# Fitting an antibody to an ATP-cone protein

The starting design is an antibody Fv that sits across helices and adjoining loops of an ATP-cone domain-containing protein from Candidatus Saccharibacteria. Every structure here is modelled, and every verdict on binding is a prediction computed from it, not a measurement.

Target sequence: MRRVKRPKQIEFSEEQLREDLRREARVLNIHQGAADLIAGEVAIKLEKWLEDKPTITQSDLDRRIVMEVKKYNKDLAFILGERNKLI

Starting design: VH: EVQLLESGGGLVQPGGSLRLSCAASGFTFSSSEMSWVRQAPGKGLEWVSSISKSGSNTYYADSVKGRFTISRDNSKNTLYLQMNSLRAEDTAVYYCARLTDYDSRDYDESIVWGQGTTVTVSS VL: QAVLTQPASLSASPGASASLTCTLRSGINVGNYVIYWYQQKPGSPPQYLLRYYSDALKQQGSGVPSRFSGSKDASANAGILLISGLQSEDEADYYCMIDDDDGYVFGGGTKLTVL

Predicted complex (target, then binder):
């Protein structure tokens, strides 16, 4: 598992992202392999984005994740974003 | 350089057993799903079995379930295929492969095939 | 019905283009799958060419010339391997593959002849 170290209040987990994308991909009948590939691409970009951020909120992280996923699949990003509102 | 090297093929009678090995180098073997794919003489590619990076999940084609067992030893960078109750239709070149890049974020990891090892099942 | 169907053979002239199809069975949608492509020359193991999910999510194999490209034809429920500027060394067998939930599935392969 790969983690990006952040201030104590926030932790990005690639494993959690993979689980979240697999779940939403299943709802959309998108194969799990595509979800995994998107998660890997997004994780790389997120880790780079986080390197120069002294503090962010969980909401900021969640919105950035949805924005990066949208570059690969708009429907997956939409359902992920709607799921975040219910939690 | 990424390499996969199969061994353990040979001639065996029906009902016999063989154990294939695949030595991996040049990539992070313990982070990769691994597969066996076979090709009968003059025929196409047929997926045989896959194993998750930890070895905890194994998958088999219906044609080999109950007869073949895939395993791995991550400390030795080695993939195995134990083949029991062999039949004439198991005659093929067996390839060790990393078929997909699903879990790969490392740019030094790649999709790769071995050279193959030949299994002949004949009376 | 086979999960993936490829034509058994295809011929094309040097310098022309070849469009190799990989048709998914009814009941599954090509738009939902990552399509992997492999090349096999006589006497050699297969080699990875590329994979395609969408233009935003595609990968060219290391050392694979840019004249090889992937796409999808949604109306035909098919993955497409396009080889432009055909050369004699492109004469080979070509296999598509998907991860079907019960395991990996290969198409039957297309023998490409470059006349």
């Amino acid at each position: 598992m790969r983690r990006v170290k952040r201030p104590k209040q926030i932790e990005f987990s690639e494993e959690q992202l993979r689980e979240d994308l697999r779940r939403e991909a299943r709802v959309l009948n998108i194969h799990q392999g595509a979800a995994d590939l998107i998660a890997g691409e997004v994780a790389i970009k997120l880790e780079k984005w986080l390197e120069d951020k002294p503090t962010i909120t969980q909401s900021d992280l969640d919105r950035r994740i949805v924005m990066e996923v949208k570059k690969y699949n708009k429907d997956l990003a939409f359902i992920l974003g709607e799921r975040n509102k219910l939690i | 350089e990424v390499q996969l090297l199969e061994s353990g093929g040979g001639l065996v009678q029906p009902g016999g057993s063989l154990r294939l090995s695949c030595a991996a180098s040049g990539f992070t073997f313990s982070s990769s799903e691994m597969s066996w794919v076979r090709q009968a003489p003059g025929k196409g590619l047929e997926w045989v079995s896959s194993i998750s990076k930890s070895g905890s999940n194994t998958y088999y084609a219906d044609s080999v379930k109950g007869r073949f067992t895939i395993s791995r030893d991550n400390s030795k960078n080695t993939l195995y295929l134990q083949m029991n109750s062999l039949r004439a239709e198991d005659t093929a070149v067996y390839y060790c492969a990393r078929l997909t890049d699903y879990d790969s974020r490392d740019y030094d990891e790649s999709i790769v095939w071995g050279q193959g090892t030949t299994v002949t099942v004949s009376s | 019905q086979a999960v993936l169907t490829q034509p058994a053979s295809l011929s094309a002239s040097p310098g022309a283009s070849a469009s190799l199809t990989c048709t998914l069975r009814s009941g599954i949608n090509v738009g939902n799958y990552v399509i992997y492509w492999y090349q096999q020359k006589p006497g050699s193991p297969p080699q990875y060419l590329l994979r395609y999910y969408s233009d935003a999510l595609k990968q060219q194999g290391s050392g694979v010339p840019s004249r090889f490209s992937g796409s999808k034809d949604a109306s035909a429920n098919a993955g497409i391997l396009l080889i432009s500027g055909l050369q004699s060394e492109d004469e080979a067998d070509y296999y598509c593959m998907i991860d079907d939930d019960d395991g990996y599935v290969f198409g039957g392969g297309t023998k490409l002849t470059v006349l």

Binder residues are marked HC (heavy chain) or LC (light chain) and numbered sequentially along each chain.

In CDR-H3, HC Tyr102 rests on target Gly33 and Leu37, while HC Arg105 forms salt bridges with target Glu14 and Glu47. LC Asn32, Tyr33 and Asp99 meet the target's Asn29–His31 loop. LC Val34, Arg51, Tyr53, Ala56 and Leu57 cover a largely nonpolar patch formed by target Ala34, Leu37, Ile38 and Tyr72.

Each trial is compared with the parent sequence, meaning the best design so far.

## Trial 1

Problem: What do LC p.Asp99Glu and LC p.Asp100Phe do in CDR-L3?

Solution: The modelled interaction gets much weaker. In the parent, LC Asp99 hydrogen-bonds through its backbone to target His31, while LC Asp100 has no stable partner. The variant cannot be placed reliably, leaving the cause unclear. Neither mutation is kept.

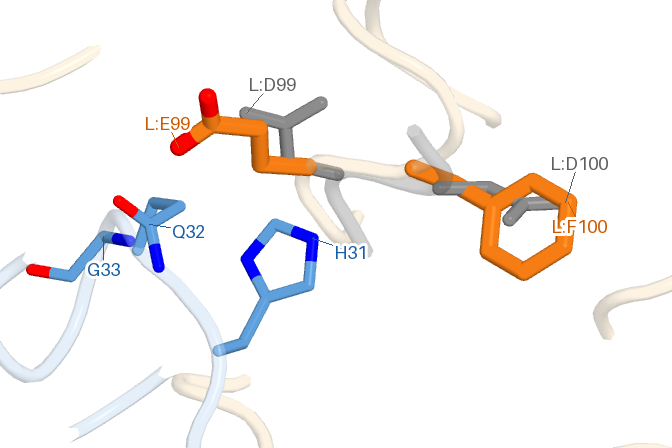
LC p.Asp99Glu and p.Asp100Phe near target His31, Gln32 and Gly33, with old side chains gray, new ones orange and target residues blue. Only one of the repeated predictions is pictured each time, with dashes for its possible hydrogen bonds; the text follows the consensus of the predictions, so the two can differ.

## Trial 2

Problem: How does LC p.Asp100Phe fare alongside HC p.Ile111Leu?

Solution: The pair weakens the modelled interaction and is dropped. LC Phe100 only grazes target His31, and HC position 111 makes no lasting contact with either side chain. The contacts offer little explanation.

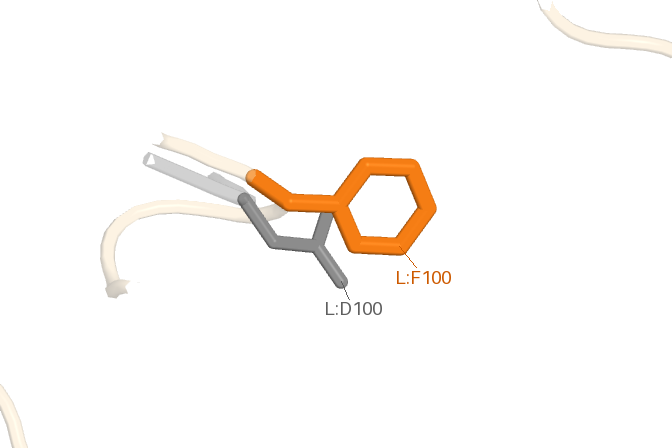
LC p.Asp100Phe, with no target residue near enough to draw.

## Trial 3

Problem: What follows from HC p.Tyr102Lys with LC p.Tyr104His?

Solution: The modelled interaction gets stronger, and both mutations enter the parent sequence. Where tyrosine lay on target Gly33 and Leu37, HC Lys102 keeps the Leu37 contact and adds a backbone hydrogen bond to target Arg18. LC position 104 stays off the interface, but the backbone of LC Asp101 gains a bond to target His31. Lysine's flexible stem may let its loop settle differently, though neither mutation is tested alone.

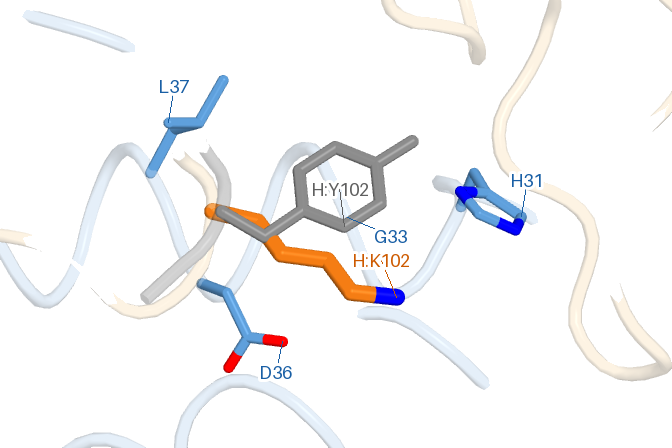
HC p.Tyr102Lys beside target Gly33, Asp36 and Leu37.

## Trial 4

Problem: What happens with HC p.Asp106Lys, LC p.Tyr33Asp and LC p.Arg51Leu together?

Solution: A much weaker modelled interaction results, so the parent stands. HC Lys106 reaches target Ile44, LC Asp33 adds a hydrogen bond to target His31, and LC Leu51 retains target Leu37. However, HC Lys102 shifts from target Leu37 to Asp36, LC Asn32 loses its packing against target Asn29, and LC Asp101 loses its backbone bond. HC Asp103 pairs with target Arg22 but nears the like-charged Asp36. The new contacts seem to come at the expense of the existing fit.

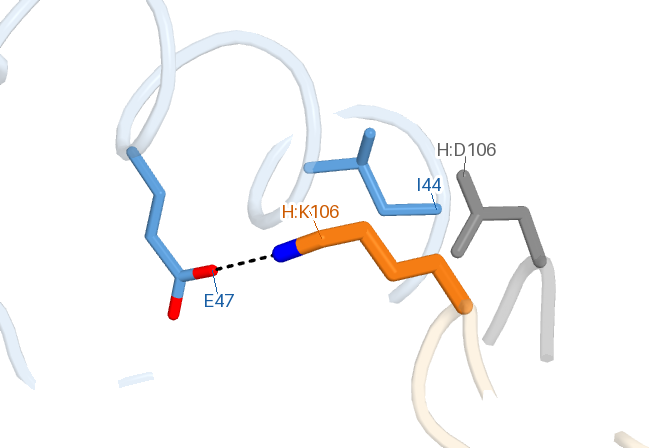
HC p.Asp106Lys near target Ile44 and Glu47.

## Trial 5

Problem: How does the design respond to LC p.Arg51Val and LC p.Asp101Asn?

Solution: Its modelled interaction weakens sharply, and both are discarded. The framework residue LC Arg51 lies against target Leu37 in the parent, and LC Asp101 hydrogen-bonds to target His31. Shortening one or neutralizing the other could disturb these contacts, but there is no dependable pose to check.

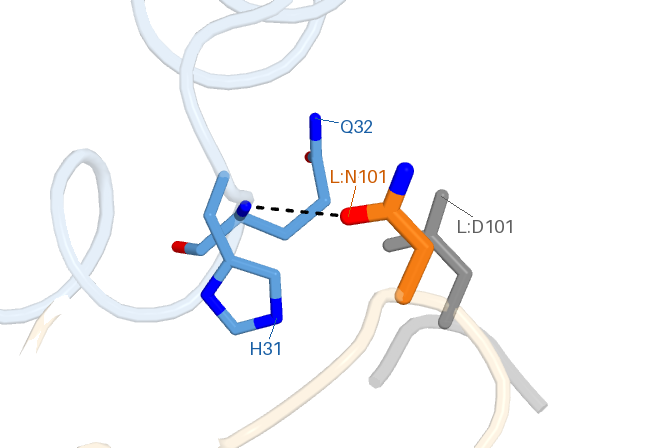
LC p.Asp101Asn beside target His31 and Gln32.

## Trial 6

Problem: What comes of combining HC p.Ser104Pro, HC p.Ile111Leu and LC p.Asp100Phe?

Solution: They strengthen the modelled interaction, and all three carry forward. HC Ser104 merely brushed target Arg18, whereas proline sits against target Gly40, Glu41 and Ile44. HC Lys102 adds contact with target Asp36, and LC Leu57 with target Glu41. HC Leu111 remains off the interface, while CDR-L3 gives up some hydrogen bonding to target His31.

Proline is the likeliest contributor, since its rigid, nonpolar ring suits the space beside a helical glycine. The other two mutations did poorly in trial 2, although on a different parent.

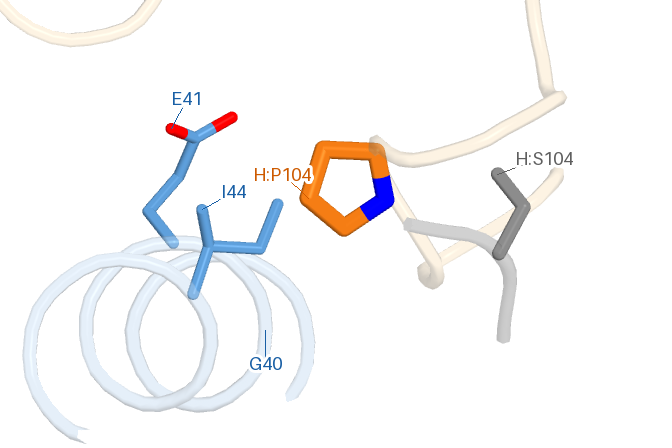
HC p.Ser104Pro by target Gly40, Glu41 and Ile44, with the earlier binder overlaid on the variant's pose.

## Trial 7

Problem: Where do HC p.Arg105Gln and LC p.Leu57Met lead?

Solution: The modelled interaction gets far weaker, and the parent is retained. Glutamine lacks the charge that HC Arg105 offers target Glu14 and Glu47. Methionine replaces the branched LC Leu57, which nestles among target Leu37, Ile38, Glu41 and Tyr72. Either change could matter, and the variant's placement is uncertain.

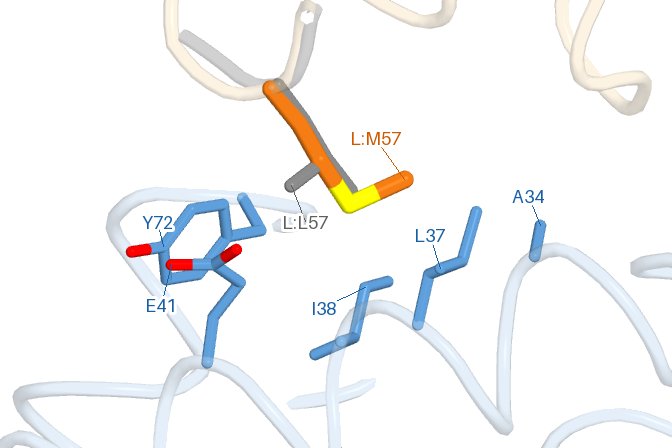
LC p.Leu57Met among target Leu37, Ile38, Glu41 and Tyr72.

## Trial 8

Problem: What is the effect of LC p.Asn32Phe with LC p.Tyr53Arg?

Solution: Together they greatly weaken the modelled interaction and are set aside. Phenylalanine cannot reproduce the side-chain hydrogen bond from LC Asn32 to the backbone of target Asn29. Arginine replaces LC Tyr53, which covers target Ala34 and bonds to target Asn73. These are plausible costs, but no trustworthy pose emerges.

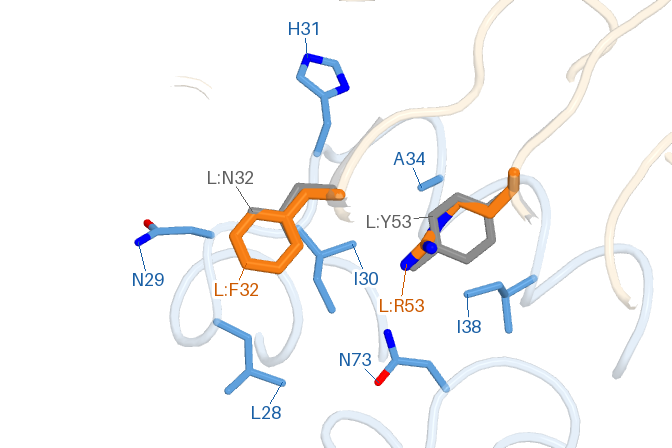
LC p.Asn32Phe and p.Tyr53Arg, overlaid on the parent's pose, near target Asn29, His31, Ala34 and Asn73.

## Trial 9

Problem: How do LC p.Tyr33Leu and LC p.Leu57Val affect the fit?

Solution: The modelled interaction becomes much weaker, so neither stays. LC Leu33 still meets target His31. LC Val57 keeps target Leu37 and Tyr72 but no longer reaches Ile38 or Glu41, suggesting that valine is too short. HC Lys102 also loses target Gly33, and HC Pro104 loses target Ile44, so the cost may be spread across both chains.

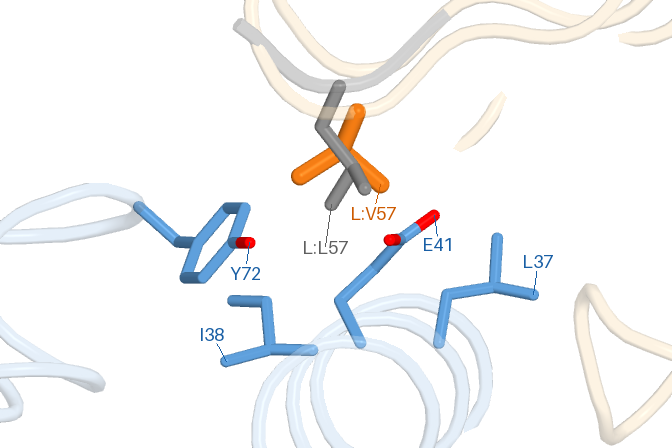
LC p.Leu57Val with target Leu37, Ile38, Glu41 and Tyr72.

## Trial 10

Problem: What changes with LC p.Asn29Ser and LC p.Asp99Glu?

Solution: The modelled interaction grows stronger, and this variant becomes the parent sequence. LC position 29 has no persistent contact before or after. LC Glu99 only skims target His31 and Gly33, where aspartate rested against His31, so the contacts do not explain the gain. The parent now holds both mutations from trial 1, a sign that their effect depends on the surrounding sequence.

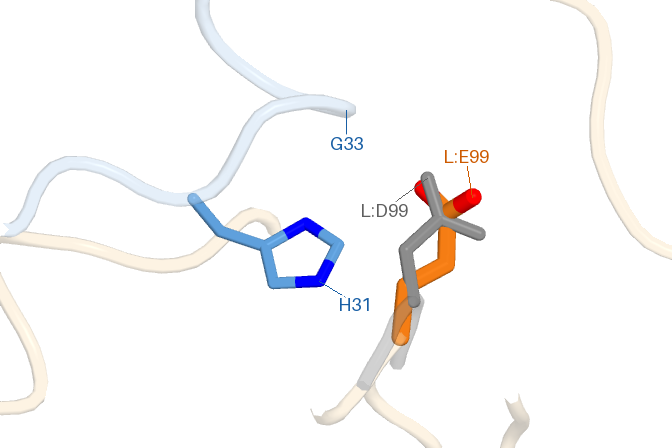
LC p.Asp99Glu near target His31 and Gly33.

## Trial 11

Problem: What do LC p.Tyr53Val and LC p.Glu99Lys bring?

Solution: They make the modelled interaction far weaker and are not adopted. Valine lacks the ring and hydroxyl with which LC Tyr53 engages target Ala34 and Asn73, while lysine reverses a charge near target His31. Either may contribute, but the variant has no reliable pose.

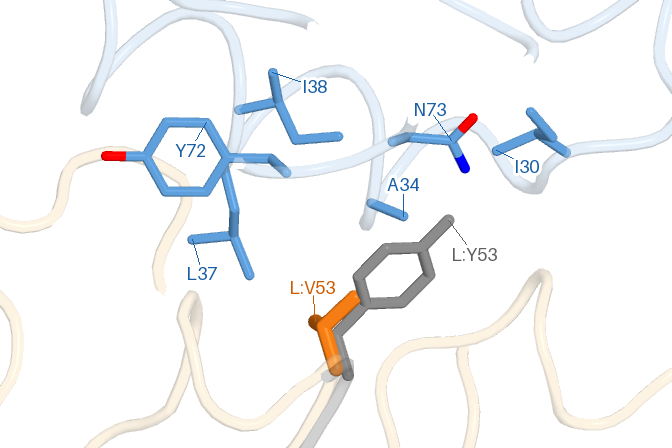
LC p.Tyr53Val near target Ala34, Tyr72 and Asn73.

## Trial 12

Problem: How does HC p.Asp101Tyr combine with LC p.Asn32Leu?

Solution: The modelled interaction weakens greatly, leaving the parent in place. HC position 101 just brushes target Leu37 either way. LC Leu32 preserves packing against target Asn29 and Ile30 and the main-chain bond to His31, but loses the hydrogen bond to the Asn29 backbone. HC Lys102 also loses its bond to target Arg18. Similar bulk may be no substitute for asparagine's amide.

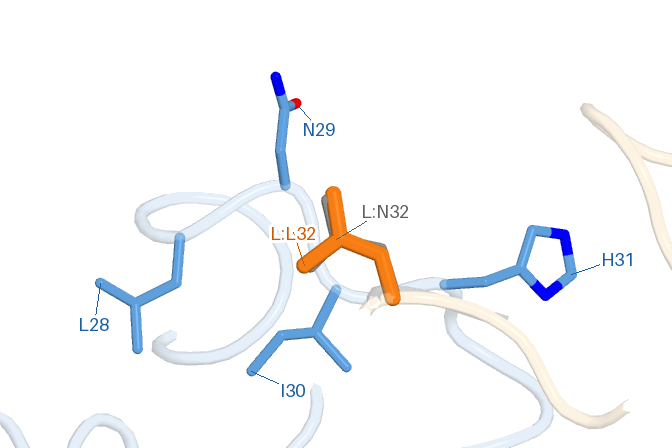
LC p.Asn32Leu beside target Leu28, Asn29, Ile30 and His31.

## Trial 13

Problem: What results from HC p.Lys102Phe and LC p.Ala56Ser?

Solution: The modelled interaction is much weaker, and both are dropped. HC Phe102 covers target Gly33, Asp36 and Leu37 as lysine does, but the backbone bond to target Arg18 disappears, along with the positive charge near Asp36. LC Ser56 trades packing against target Tyr72 for a hydrogen bond to the backbone of target Lys71. Either exchange could be responsible.

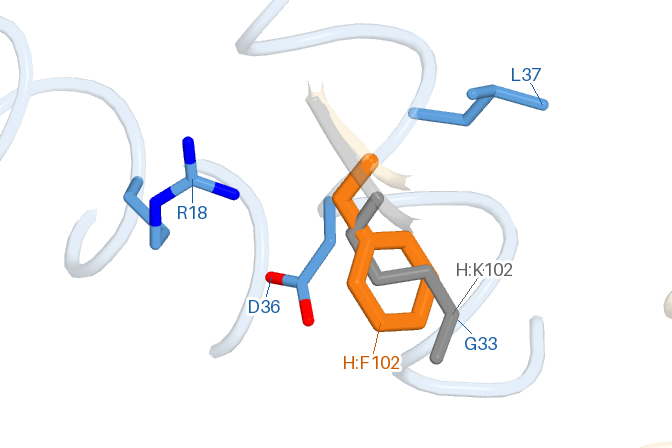
HC p.Lys102Phe with target Arg18, Gly33, Asp36 and Leu37.

## Trial 14

Problem: How do HC p.Arg105Tyr and LC p.Glu99Asp play out?

Solution: This pair leaves the modelled interaction far weaker and is discarded. Tyrosine might still cover target Ile44, but it cannot form arginine's salt bridges. LC position 99, at the edge of target His31, also shortens. With no credible placement for the variant, lost charge pairing remains an inference.

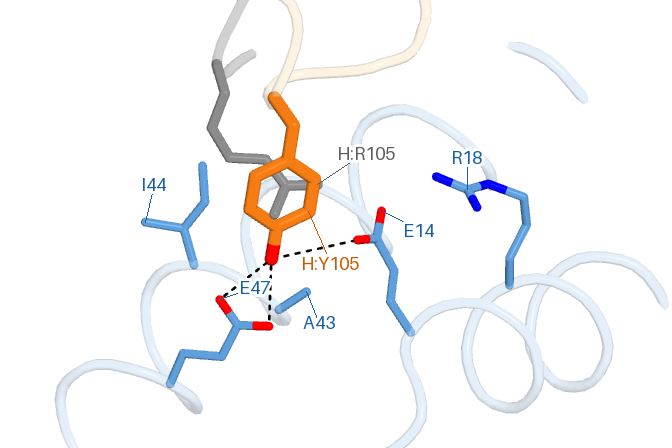
HC p.Arg105Tyr near target Glu14, Arg18, Ile44 and Glu47.

## Trial 15

Problem: What if HC p.Lys102Tyr, HC p.Pro104Ser and LC p.Glu99Asp restore three starting residues?

Solution: The modelled interaction gets much weaker, so the parent stands. HC Tyr102 lacks lysine's contacts with target Arg18 and Asp36, and HC Ser104 leaves the target's Gly40, Glu41 and Ile44 patch. LC Asp99 rests on target His31 again, but LC Asp101 loses its backbone bond there. This supports a role for the CDR-H3 lysine and proline without separating them.

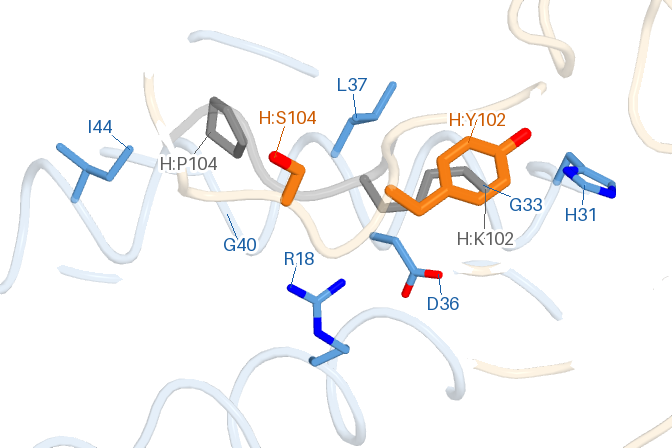
HC p.Lys102Tyr and p.Pro104Ser near target Arg18, Asp36, Leu37, Gly40 and Ile44.

## Trial 16

Problem: What if LC p.Glu99Asp and LC p.Phe100Asp restore the original aspartates?

Solution: A far weaker modelled interaction follows, and neither is kept. LC Asp99 regains its packing and backbone hydrogen bond with target His31, while LC position 100 grazes that histidine as before. The contacts do not account for the loss, and an added hydrogen bond is evidently no guarantee of a better prediction.

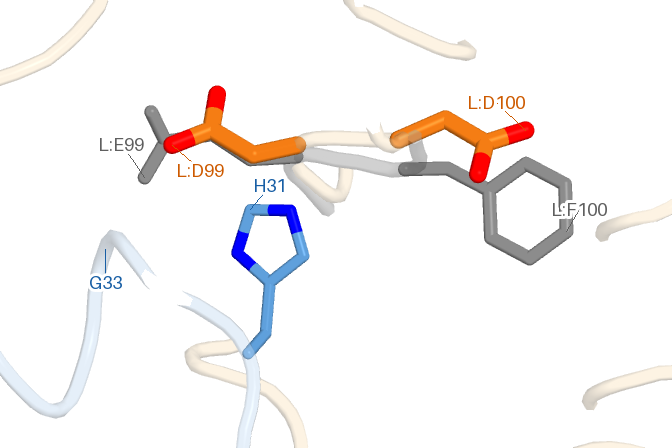
LC p.Glu99Asp and p.Phe100Asp beside target His31 and Gly33.

## Trial 17

Problem: How does the design take LC p.Ala56Asp with LC p.Phe100Tyr?

Solution: The modelled interaction is essentially unchanged, and the parent sequence is retained. LC Asp56 lightly touches target Lys71 and Tyr72, where alanine sat against Tyr72. LC Tyr100 skims target His31 just as phenylalanine does. Both positions appear to allow some variation, though opposing effects could cancel.

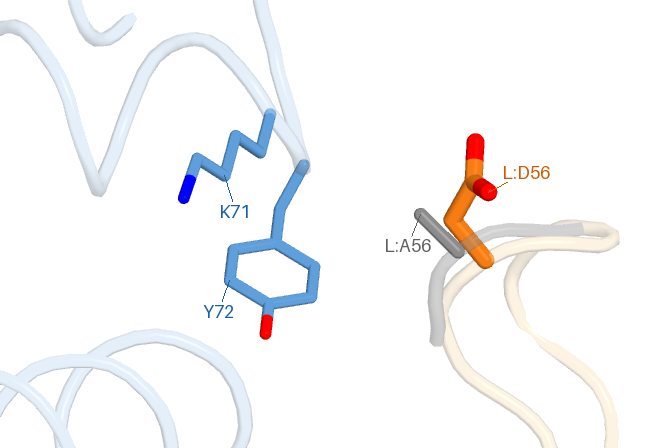
LC p.Ala56Asp beside target Lys71 and Tyr72.

## Trial 18

Problem: What happens when HC p.Arg105Gln accompanies LC p.Tyr53Asp?

Solution: The modelled interaction weakens steeply, and neither mutation is adopted. Glutamine removes the charge facing target Glu14 and Glu47, and aspartate removes the ring over target Ala34. The pose is too uncertain to inspect, but the outcome matches the other variants at these positions.

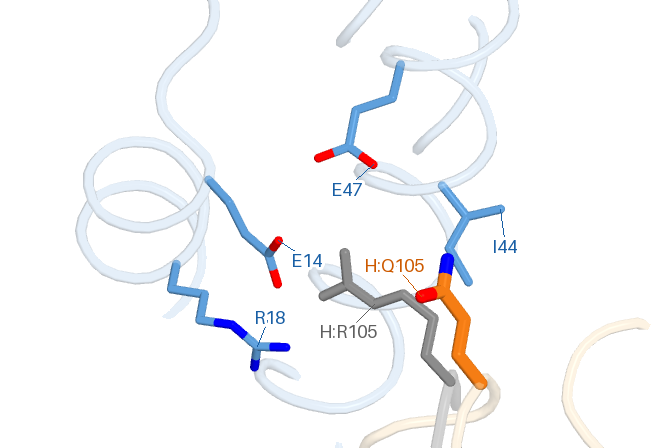
HC p.Arg105Gln, overlaid on the parent's pose, near target Glu14, Arg18, Ile44 and Glu47.

## The resulting design

The best design comes from trial 10. It carries HC p.Tyr102Lys, p.Ser104Pro and p.Ile111Leu, plus LC p.Asn29Ser, p.Asp99Glu, p.Asp100Phe and p.Tyr104His. Its modelled interaction is much stronger than that of the starting design, and its interface is predicted with confidence.

Final sequence: VH: EVQLLESGGGLVQPGGSLRLSCAASGFTFSSSEMSWVRQAPGKGLEWVSSISKSGSNTYYADSVKGRFTISRDNSKNTLYLQMNSLRAEDTAVYYCARLTDKDPRDYDESLVWGQGTTVTVSS VL: QAVLTQPASLSASPGASASLTCTLRSGISVGNYVIYWYQQKPGSPPQYLLRYYSDALKQQGSGVPSRFSGSKDASANAGILLISGLQSEDEADYYCMIEFDDGHVFGGGTKLTVL

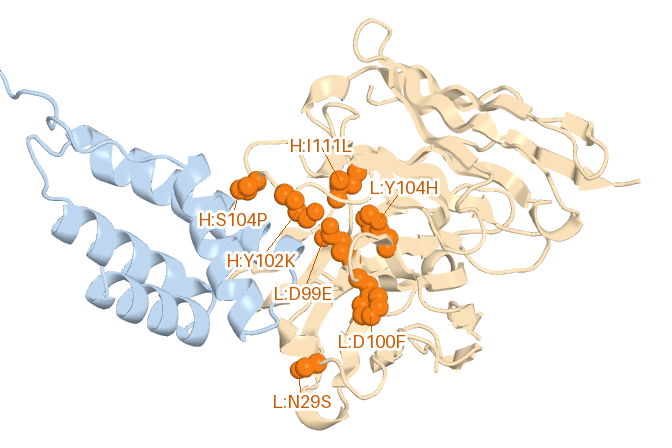
The whole final complex, with the target pale blue, the binder pale orange and side chains that differ from the start as orange spheres.

## What this target wants from a binder

Because the mutations always come in groups, preferences at single positions are inferences. In CDR-H3, the predictions favor a long, positive HC Arg105 facing target Glu14 and Glu47, a compact HC Pro104 against target Gly40 and Ile44, and a flexible HC Lys102 across target Asp36 and Leu37.

On the light chain, they favor the amide of LC Asn32 at the backbone of target Asn29, the ring and hydroxyl of LC Tyr53 at target Ala34 and Asn73, and the nonpolar reach of LC Leu57 toward target Ile38 and Tyr72. LC Val34 and Arg51 help cover target Leu37, while LC Tyr33 and Asp101 hold target His31. Nearby, LC Glu99 with an aromatic residue at LC position 100 is favored, but only in the context of the other retained mutations.

The predictions argue against neutralizing HC position 105, putting an aromatic ring at HC position 102, making LC position 32 hydrophobic, removing the ring at LC position 53, or shortening LC positions 51 and 57. They also caution against gaining new contacts at the cost of the existing fit around target His31 and Leu37.